The problem at this site is how to cover exposed hydrocarbon while also satisfying the charges around it. The target, a RelE/ParE family toxin of a type II toxin-antitoxin system from Xanthomonadaceae, presents strands and loops that mix nonpolar side chains with carboxylates, beside a helix. The binder is a nanobody, numbered sequentially along its chain. All structures and binding effects here are computed, not measured.

Target sequence: MAVEWSKQAADERERLFRELDAKNPQAADRQDDAIGTLAGSLDGVASYQRLPDGTHFVPVKGYPVVLLYDRDPATGNATVLDLAPTRSDWKSTA

Starting nanobody, our first baseline: QVQLVESGGGLVQAGGSLRLSCAASGSISNIILMGWYRQAPGKERELVAAIQRSGITYYADSVKGRFTISRDNAKNTVYLQMNSLKPEDTAVYYCNFFVLDTSGGPFALKAYWGKGTPVTVSS

In silico complex, binder last:
């Protein structure tokens, strides 16, 4: 099984990193490491919860970010679809 | 305090079109999923279409190719364009916003619902 990143998710990961890095580089590094570690574990992680459209979501422990992903039932491969902030001060840009 | 307000419902002939819209009447942020459900008399409420904040969409098989969901994140508004309407599409349509809320425990979803807008498709 493999973990892939959509363009949207990769772009959002970079945006989150740059925004936090401007304020606190060490916190930016820790958050990005946590995001990468969680994403890398999706090939073996049981789903916790789903949105009504069937998309899985899993919080990044210790950080105000939720990882949204989908899983291909034929291959078992996970695709990270988005990273969503859990606080208003991390609103996404268009 | 937050209310969702649907509009655009009504009576239409089979083969016609309607455009539903739904907006929040208060302050709401971090909406990760917006959706439309419908409930016909004597039937269970079903998810018709949903759209993530990223723009990824879902459609029930019964409406694929005929309905299009979209959202305007700046206005916290969701739309449902319903084309090629059939009598089977007759229902009360409800909009729904899902917000990720961490204040009530580990990573709970909080749902907001509209009051519904009736759609009748006559033959």
């Amino acid at each position: 099984m493999a973990v892939e990143w959509s363009k949207q998710a990769a772009d959002e990961r970079e945006r989150l990193f740059r925004e936090l890095d401007a304020k606190n580089p060490q916190a930016a590094d820790r958050q990005d490491d946590a995001i990468g570690t969680l994403a890398g574990s999706l090939d073996g992680v049981a789903s916790y919860q789903r949105l009504p459209d069937g998309t899985h979501f899993v919080p990044v422990k210790g950080y105000p970010v939720v990882l949204l992903y989908d899983r291909d039932p034929a291959t078992g491969n996970a695709t990270v679809l988005d990273l969503a902030p859990t606080r208003s001060d991390w609103k996404s840009t268009a | 305090q937050v209310q969702l307000v649907e509009s655009g419902g009504g009576l239409v002939q089979a083969g016609g079109s309607l455009r539903l819209s739904c907006a929040a009447s208060g302050s709401i942020s971090n909406i990760i999923l917006m959706g439309w459900y419908r409930q016909a008399p004597g039937k269970e409420r079903e998810l018709v279409a949903a759209i993530q904040r990223s723009g990824i969409t879902y459609y029930a098989d019964s409406v694929k190719g005929r309905f299009t969901i979209s959202r305007d994140n700046a206005k916290n508004t969701v739309y449902l364009q319903m084309n090629s309407l059939k009598p089977e599409d007759t229902a009360v349509y409800y909009c729904n916003f899902f917000v990720l809320d961490t204040s009530g425990g580990p990573f709970a979803l909080k749902a907001y619902w509209g009051k519904g807008t009736p759609v009748t498709v006559s033959s």

We begin with Asn30Ser, Leu33Lys and Thr102Pro together. Predicted affinity: much worse. In the baseline, these residues lie against target Arg87, the Pro52–Asp53 loop and Thr86, respectively. The variant has no reliable docking geometry, so we cannot separate the swaps.

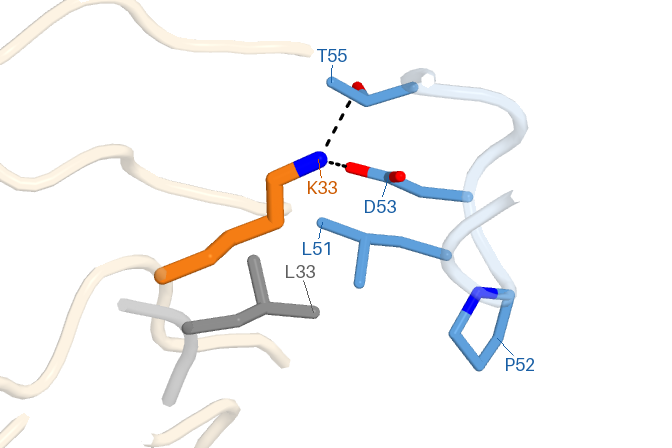
Leu33Lys near target Leu51, Pro52 and Asp53, with the old side chain gray, the new one orange and target residues blue. Dashes in these pictures mark polar contacts in a single prediction; the description keeps to bonds found in a majority of the models.

Here Tyr58Arg, in CDR2, is examined, and predicted binding is essentially unaffected. Tyrosine rests on target Asp53. Arginine keeps that contact, hydrogen-bonds to the Asp53 backbone and Thr55, and forms a salt bridge with Asp70. The cost of desolvating those groups may cancel the gain, and the baseline keeps tyrosine.

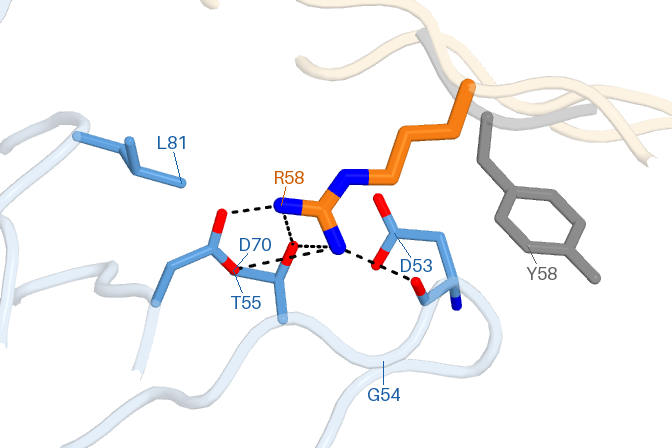
Tyr58Arg with target Asp53, Thr55 and Asp70.

For the Leu33Lys, Phe98Leu and Leu100Ile variant, predicted affinity declines steeply. The original side chains cover target Pro52, Asp53, Val66 and Thr86, and the new model is too uncertain to read. Lys33 recurs from the first variant, suggesting that charge is awkward there, though neither variant isolates it.

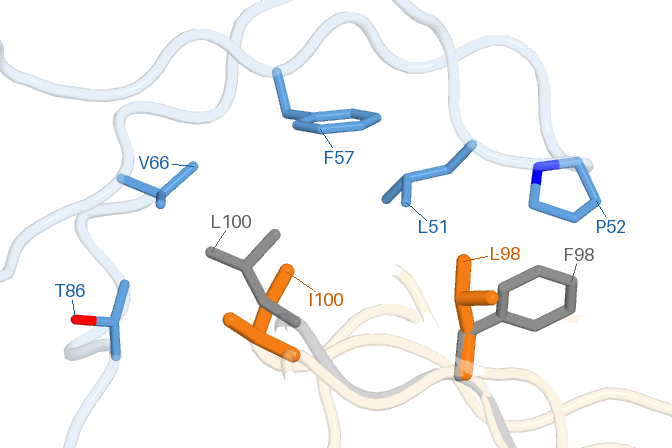
Leu100Ile and Phe98Leu, laid onto the earlier pose, with target Pro52, Val66 and Thr86.

Next is Phe98Asn, in CDR3. Predicted affinity: improved. Both the aromatic ring and the smaller amide touch target Pro52, so the contacts do not explain the gain. Asn98 enters the baseline.

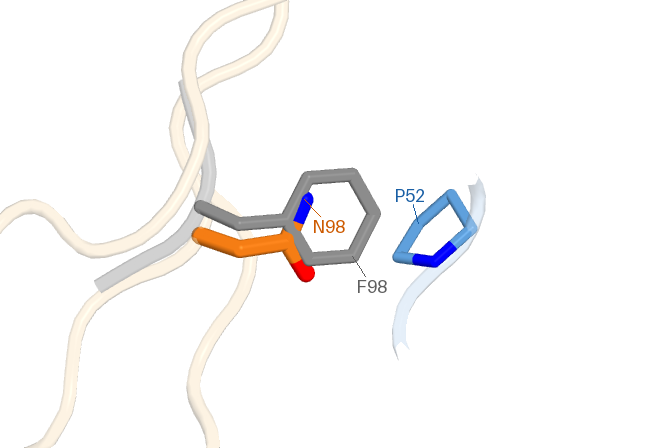
Phe98Asn beside target Pro52.

Here we examine Arg53Tyr, Tyr58Ser and Leu109Ile, and computed binding is greatly diminished. Binder Arg53 normally bridges target Glu12 and Asp82, which tyrosine cannot do. But the other swaps alter side chains touching target Asp53, Leu51 and Phe57, and without a trustworthy pose the cause stays open.

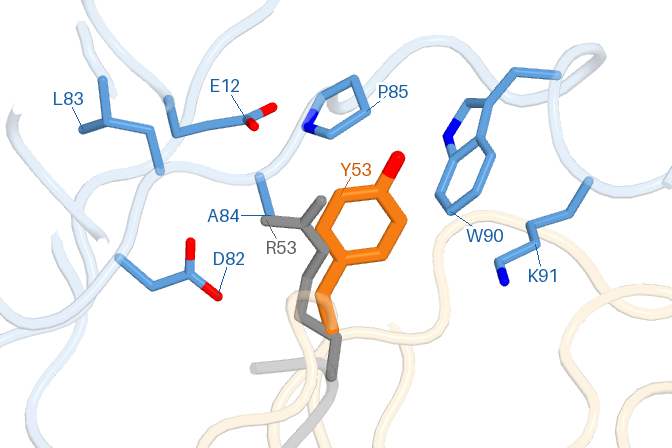
Arg53Tyr with target Glu12, Asp82 and Leu83.

For the Ser27Tyr, Ala50Asp and Tyr58Asp variant, expected affinity falls sharply. Binder Ser27 has no consistent partner, while Ala50 grazes target Asp53 and Tyr58 lies on it. Adding carboxylates beside that acid plausibly causes repulsion, although no dependable complex emerges to check the idea.

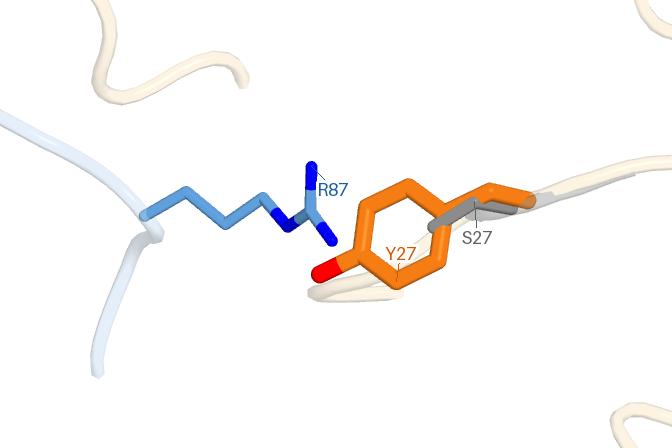
Ser27Tyr, laid onto the earlier pose, near target Arg87.

Now take Asn30Leu, in CDR1. Predicted affinity: worsened. Asparagine sits against target Thr86 and Arg87, whereas leucine only brushes Ala84 and Pro85. Binder Leu100 also leaves target Val66, and Leu109 leaves Leu51, so in this setting the disturbance seems to spread into CDR3.

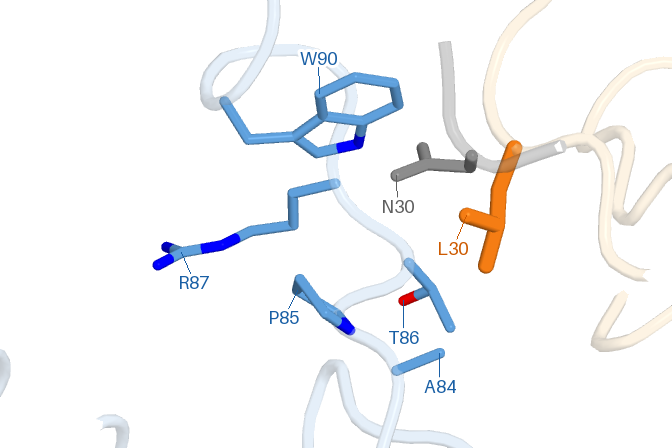
Asn30Leu along target Ala84 to Arg87.

Here the swap is Thr102Gln, and modelled binding is about the same. Threonine only skims target Thr86, while the longer glutamine hydrogen-bonds to it. A bond at the rim probably just replaces one to water, and the baseline stands.

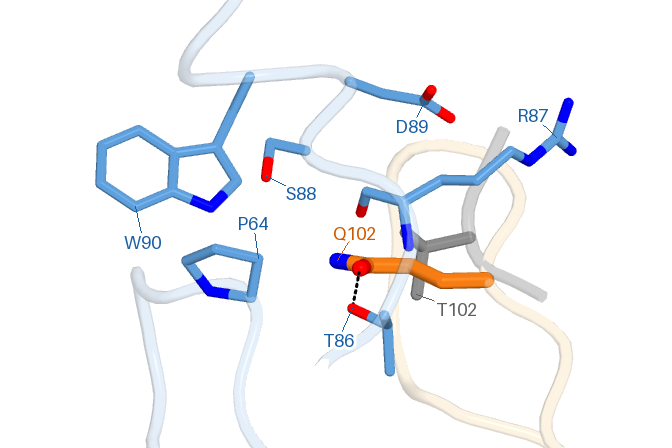
Thr102Gln by target Thr86, Arg87 and Ser88.

For the Leu33Ile variant, predicted affinity improves. Both isomers cover target Leu51, Pro52 and Asp53, but binder Gln52 now reaches Leu51, while Asn98 loses Pro52. Branching nearer the backbone may seat this part of CDR1 better, though the contacts change too little to be sure. Ile33 joins the baseline.

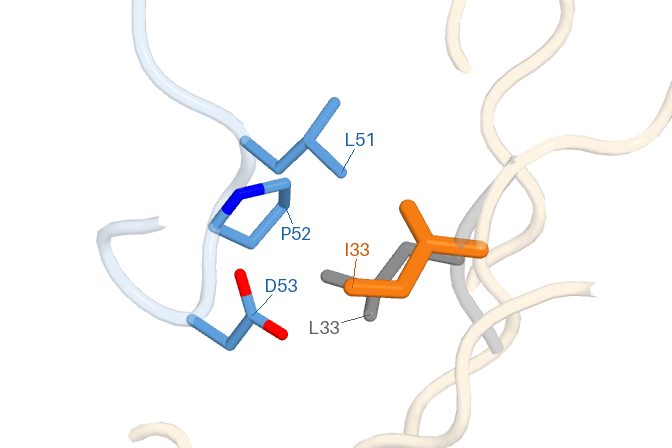
Leu33Ile against target Leu51, Pro52 and Asp53.

We apply Asn30Leu to this baseline. Predicted affinity: much worse. Leucine again trades target Arg87 for a glancing touch on Ala84 and Pro85. Binder Asn98 and Leu100 pick up target Pro52 and Phe57, but Gln52 loses Leu51, Thr102 loses Thr86, and Arg53 loses its salt bridge to Glu12. That broken ion pair may explain the larger penalty.

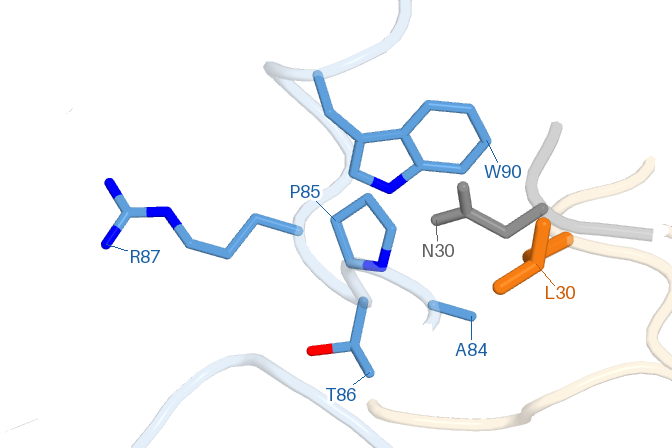
Asn30Leu with target Ala84, Pro85 and Arg87.

Here Asn30Leu, Ile32Leu and Tyr58Arg are examined together, and predicted binding is enhanced. The nanobody shifts on the target. Its residue 32 moves from target Leu51 to Phe57 while keeping Leu68, a good match for an aliphatic side chain. Arg58 bonds to the target's Asp53 backbone and pairs with Asp70, while Leu30 still only grazes Ala84 and Pro85.

Framework Tyr37 now meets target Pro52 and hydrogen-bonds to the Asp53 backbone, and Ile33 gains Thr55. In exchange, binder Ile33 and Leu47 release Pro52, and Gln52 releases Leu51. It is tempting to credit Leu32, since the other swaps did not help singly, but it is never tested alone and the new pose may need the combination. All three enter the baseline.

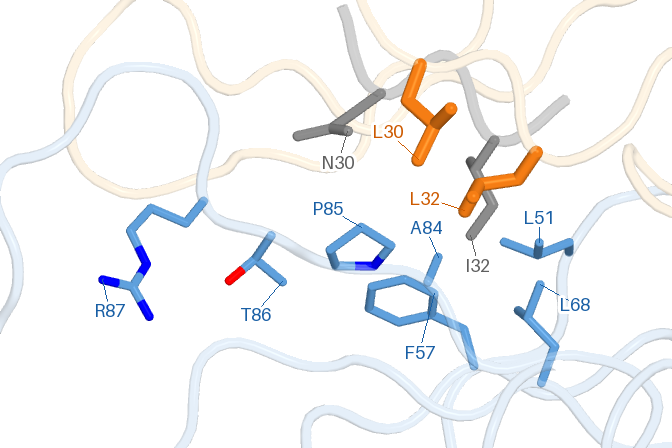
Ile32Leu and Asn30Leu with target Leu51, Phe57, Leu68, Ala84 and Pro85.

For the Asp101Glu variant, computed affinity holds steady. Neither acid makes lasting contact with the target, so the extra methylene in CDR3 apparently has nothing to act on. The baseline keeps aspartate.

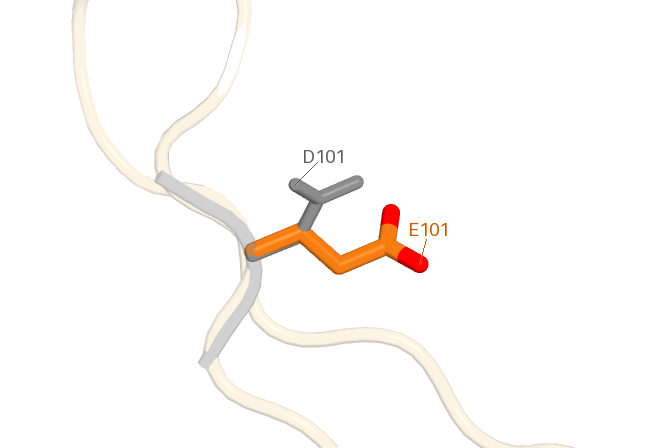
Asp101Glu, with no target residue close enough to draw.

Next come Asp101Glu, Thr102Gln and Ala108Gln. Predicted affinity: maintained. Binder positions 101 and 108 stay out of steady contact, and Gln102 gives up threonine's packing on target Thr86 for light touches on Thr86, Arg87, Ser88 and Trp90. None is carried forward.

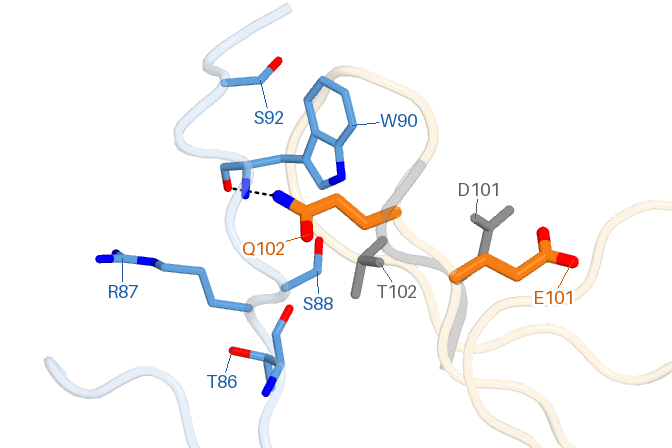
Thr102Gln and Asp101Glu near target Thr86, Arg87, Ser88 and Trp90.

Here Leu109Ser is examined, and expected binding is strongly diminished. This CDR3 leucine covers target Leu51 and Phe57, and serine offers a hydrogen bond to Gln49 instead. Binder Leu32, Thr102 and Phe107 also lose target Leu68, Thr86 and Phe57, respectively. The leucine seems to support a whole nonpolar cluster, which a hydroxyl cannot do.

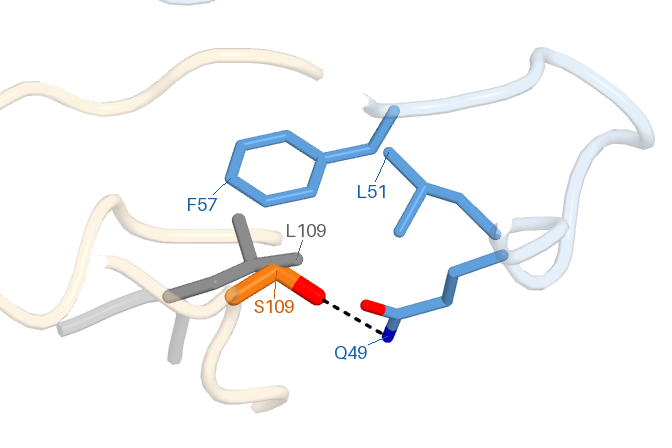
Leu109Ser with target Gln49, Leu51 and Phe57.

For the Asp101Glu, Thr102Gln and Lys110Ile variant, predicted affinity stays about level. Binder positions 101 and 110 have no regular partner before or after. Gln102 moves off target Thr86 to lie on Arg87 and bond to the Ser88 backbone. Its changing partners suggest a forgiving edge, and the baseline is unchanged.

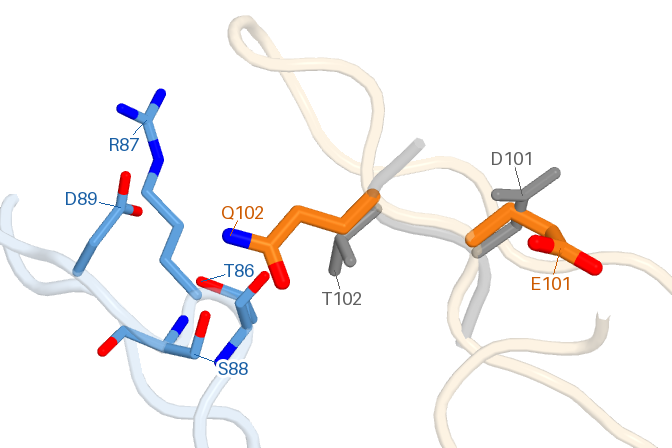
Thr102Gln and Asp101Glu near target Thr86, Arg87 and Ser88.

Consider Arg53Lys, in CDR2. Predicted affinity: much worse. Arginine bridges target Glu12 and Asp82, lies against Asp82 and Ala84, and hydrogen-bonds to the Leu83 backbone. Lysine keeps the charge but holds none of these contacts. Binder Gln52 also loses target Thr55 and Leu81, and Leu32 loses Leu68. The site appears to need the flat guanidinium, which can donate hydrogen bonds in several directions at once.

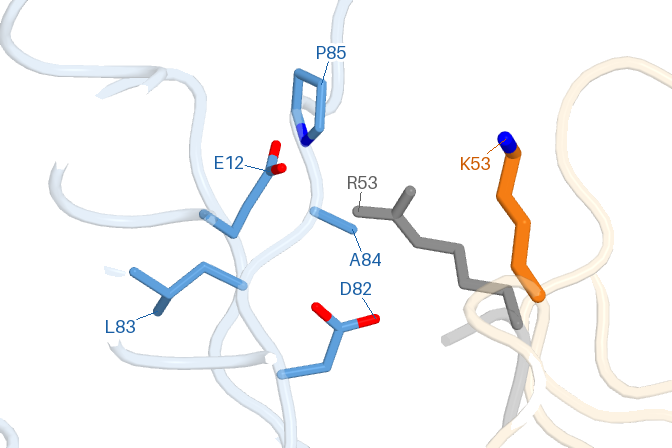
Arg53Lys with target Glu12, Asp82, Leu83 and Ala84.

Here we examine Leu30Glu, Asn96Ser and Gly105Phe, and modelled binding is severely diminished. Faint contacts from binder residue 30 to target Ala84 and Pro85, and from 96 to Pro52, disappear, while Phe105 finds no partner, as glycine did not. Binder Leu32, Gln52 and Arg53 lose packing on target Phe57, Leu81 and Asp82, respectively. Altered loop shape could be responsible, but no single swap can be blamed.

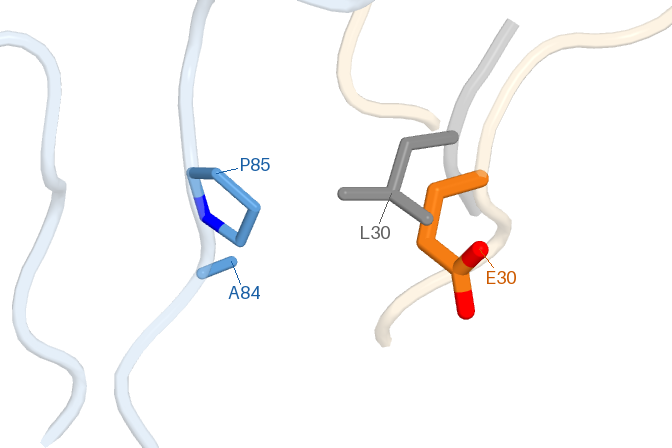
Leu30Glu near target Ala84 and Pro85.

The best design overall carries Asn30Leu, Ile32Leu, Leu33Ile, Tyr58Arg and Phe98Asn. It is predicted to bind far better than the starting nanobody, with a confidently modelled interface.

Final sequence: QVQLVESGGGLVQAGGSLRLSCAASGSISLILIMGWYRQAPGKERELVAAIQRSGITRYADSVKGRFTISRDNAKNTVYLQMNSLKPEDTAVYYCNFNVLDTSGGPFALKAYWGKGTPVTVSS

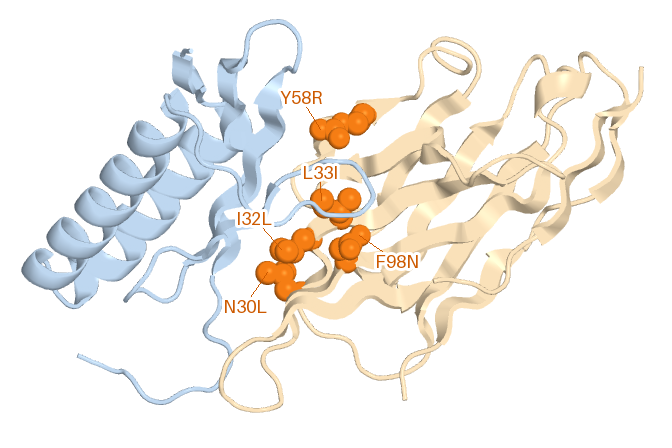
The final complex, with the target pale blue, the binder pale orange and side chains that differ from the start as orange spheres.

The predictions favor a binder that covers the nonpolar patch and meets the neighboring acids with arginine. Binder Leu32, Leu100, Phe107 and Leu109 gather on target Phe57, with Ile33 and Leu109 on Leu51. Arg53 ties together target Glu12, Asp82 and the Leu83 backbone. Around the target's Pro52–Asp53 loop, the models prefer isoleucine at binder position 33 and asparagine at 98, and place Tyr37 against it. Arg58 reaches target Asp70, though it brings no predicted gain alone.

They argue against lysine at binder position 53, a small polar residue at 109, and Leu30 without its accompanying swaps. More tentatively, they disfavor lysine at 33 and acids facing target Asp53. Positions 101, 102, 108 and 110 tolerate the swaps tried, and extra hydrogen bonds from 102 earn no predicted advantage.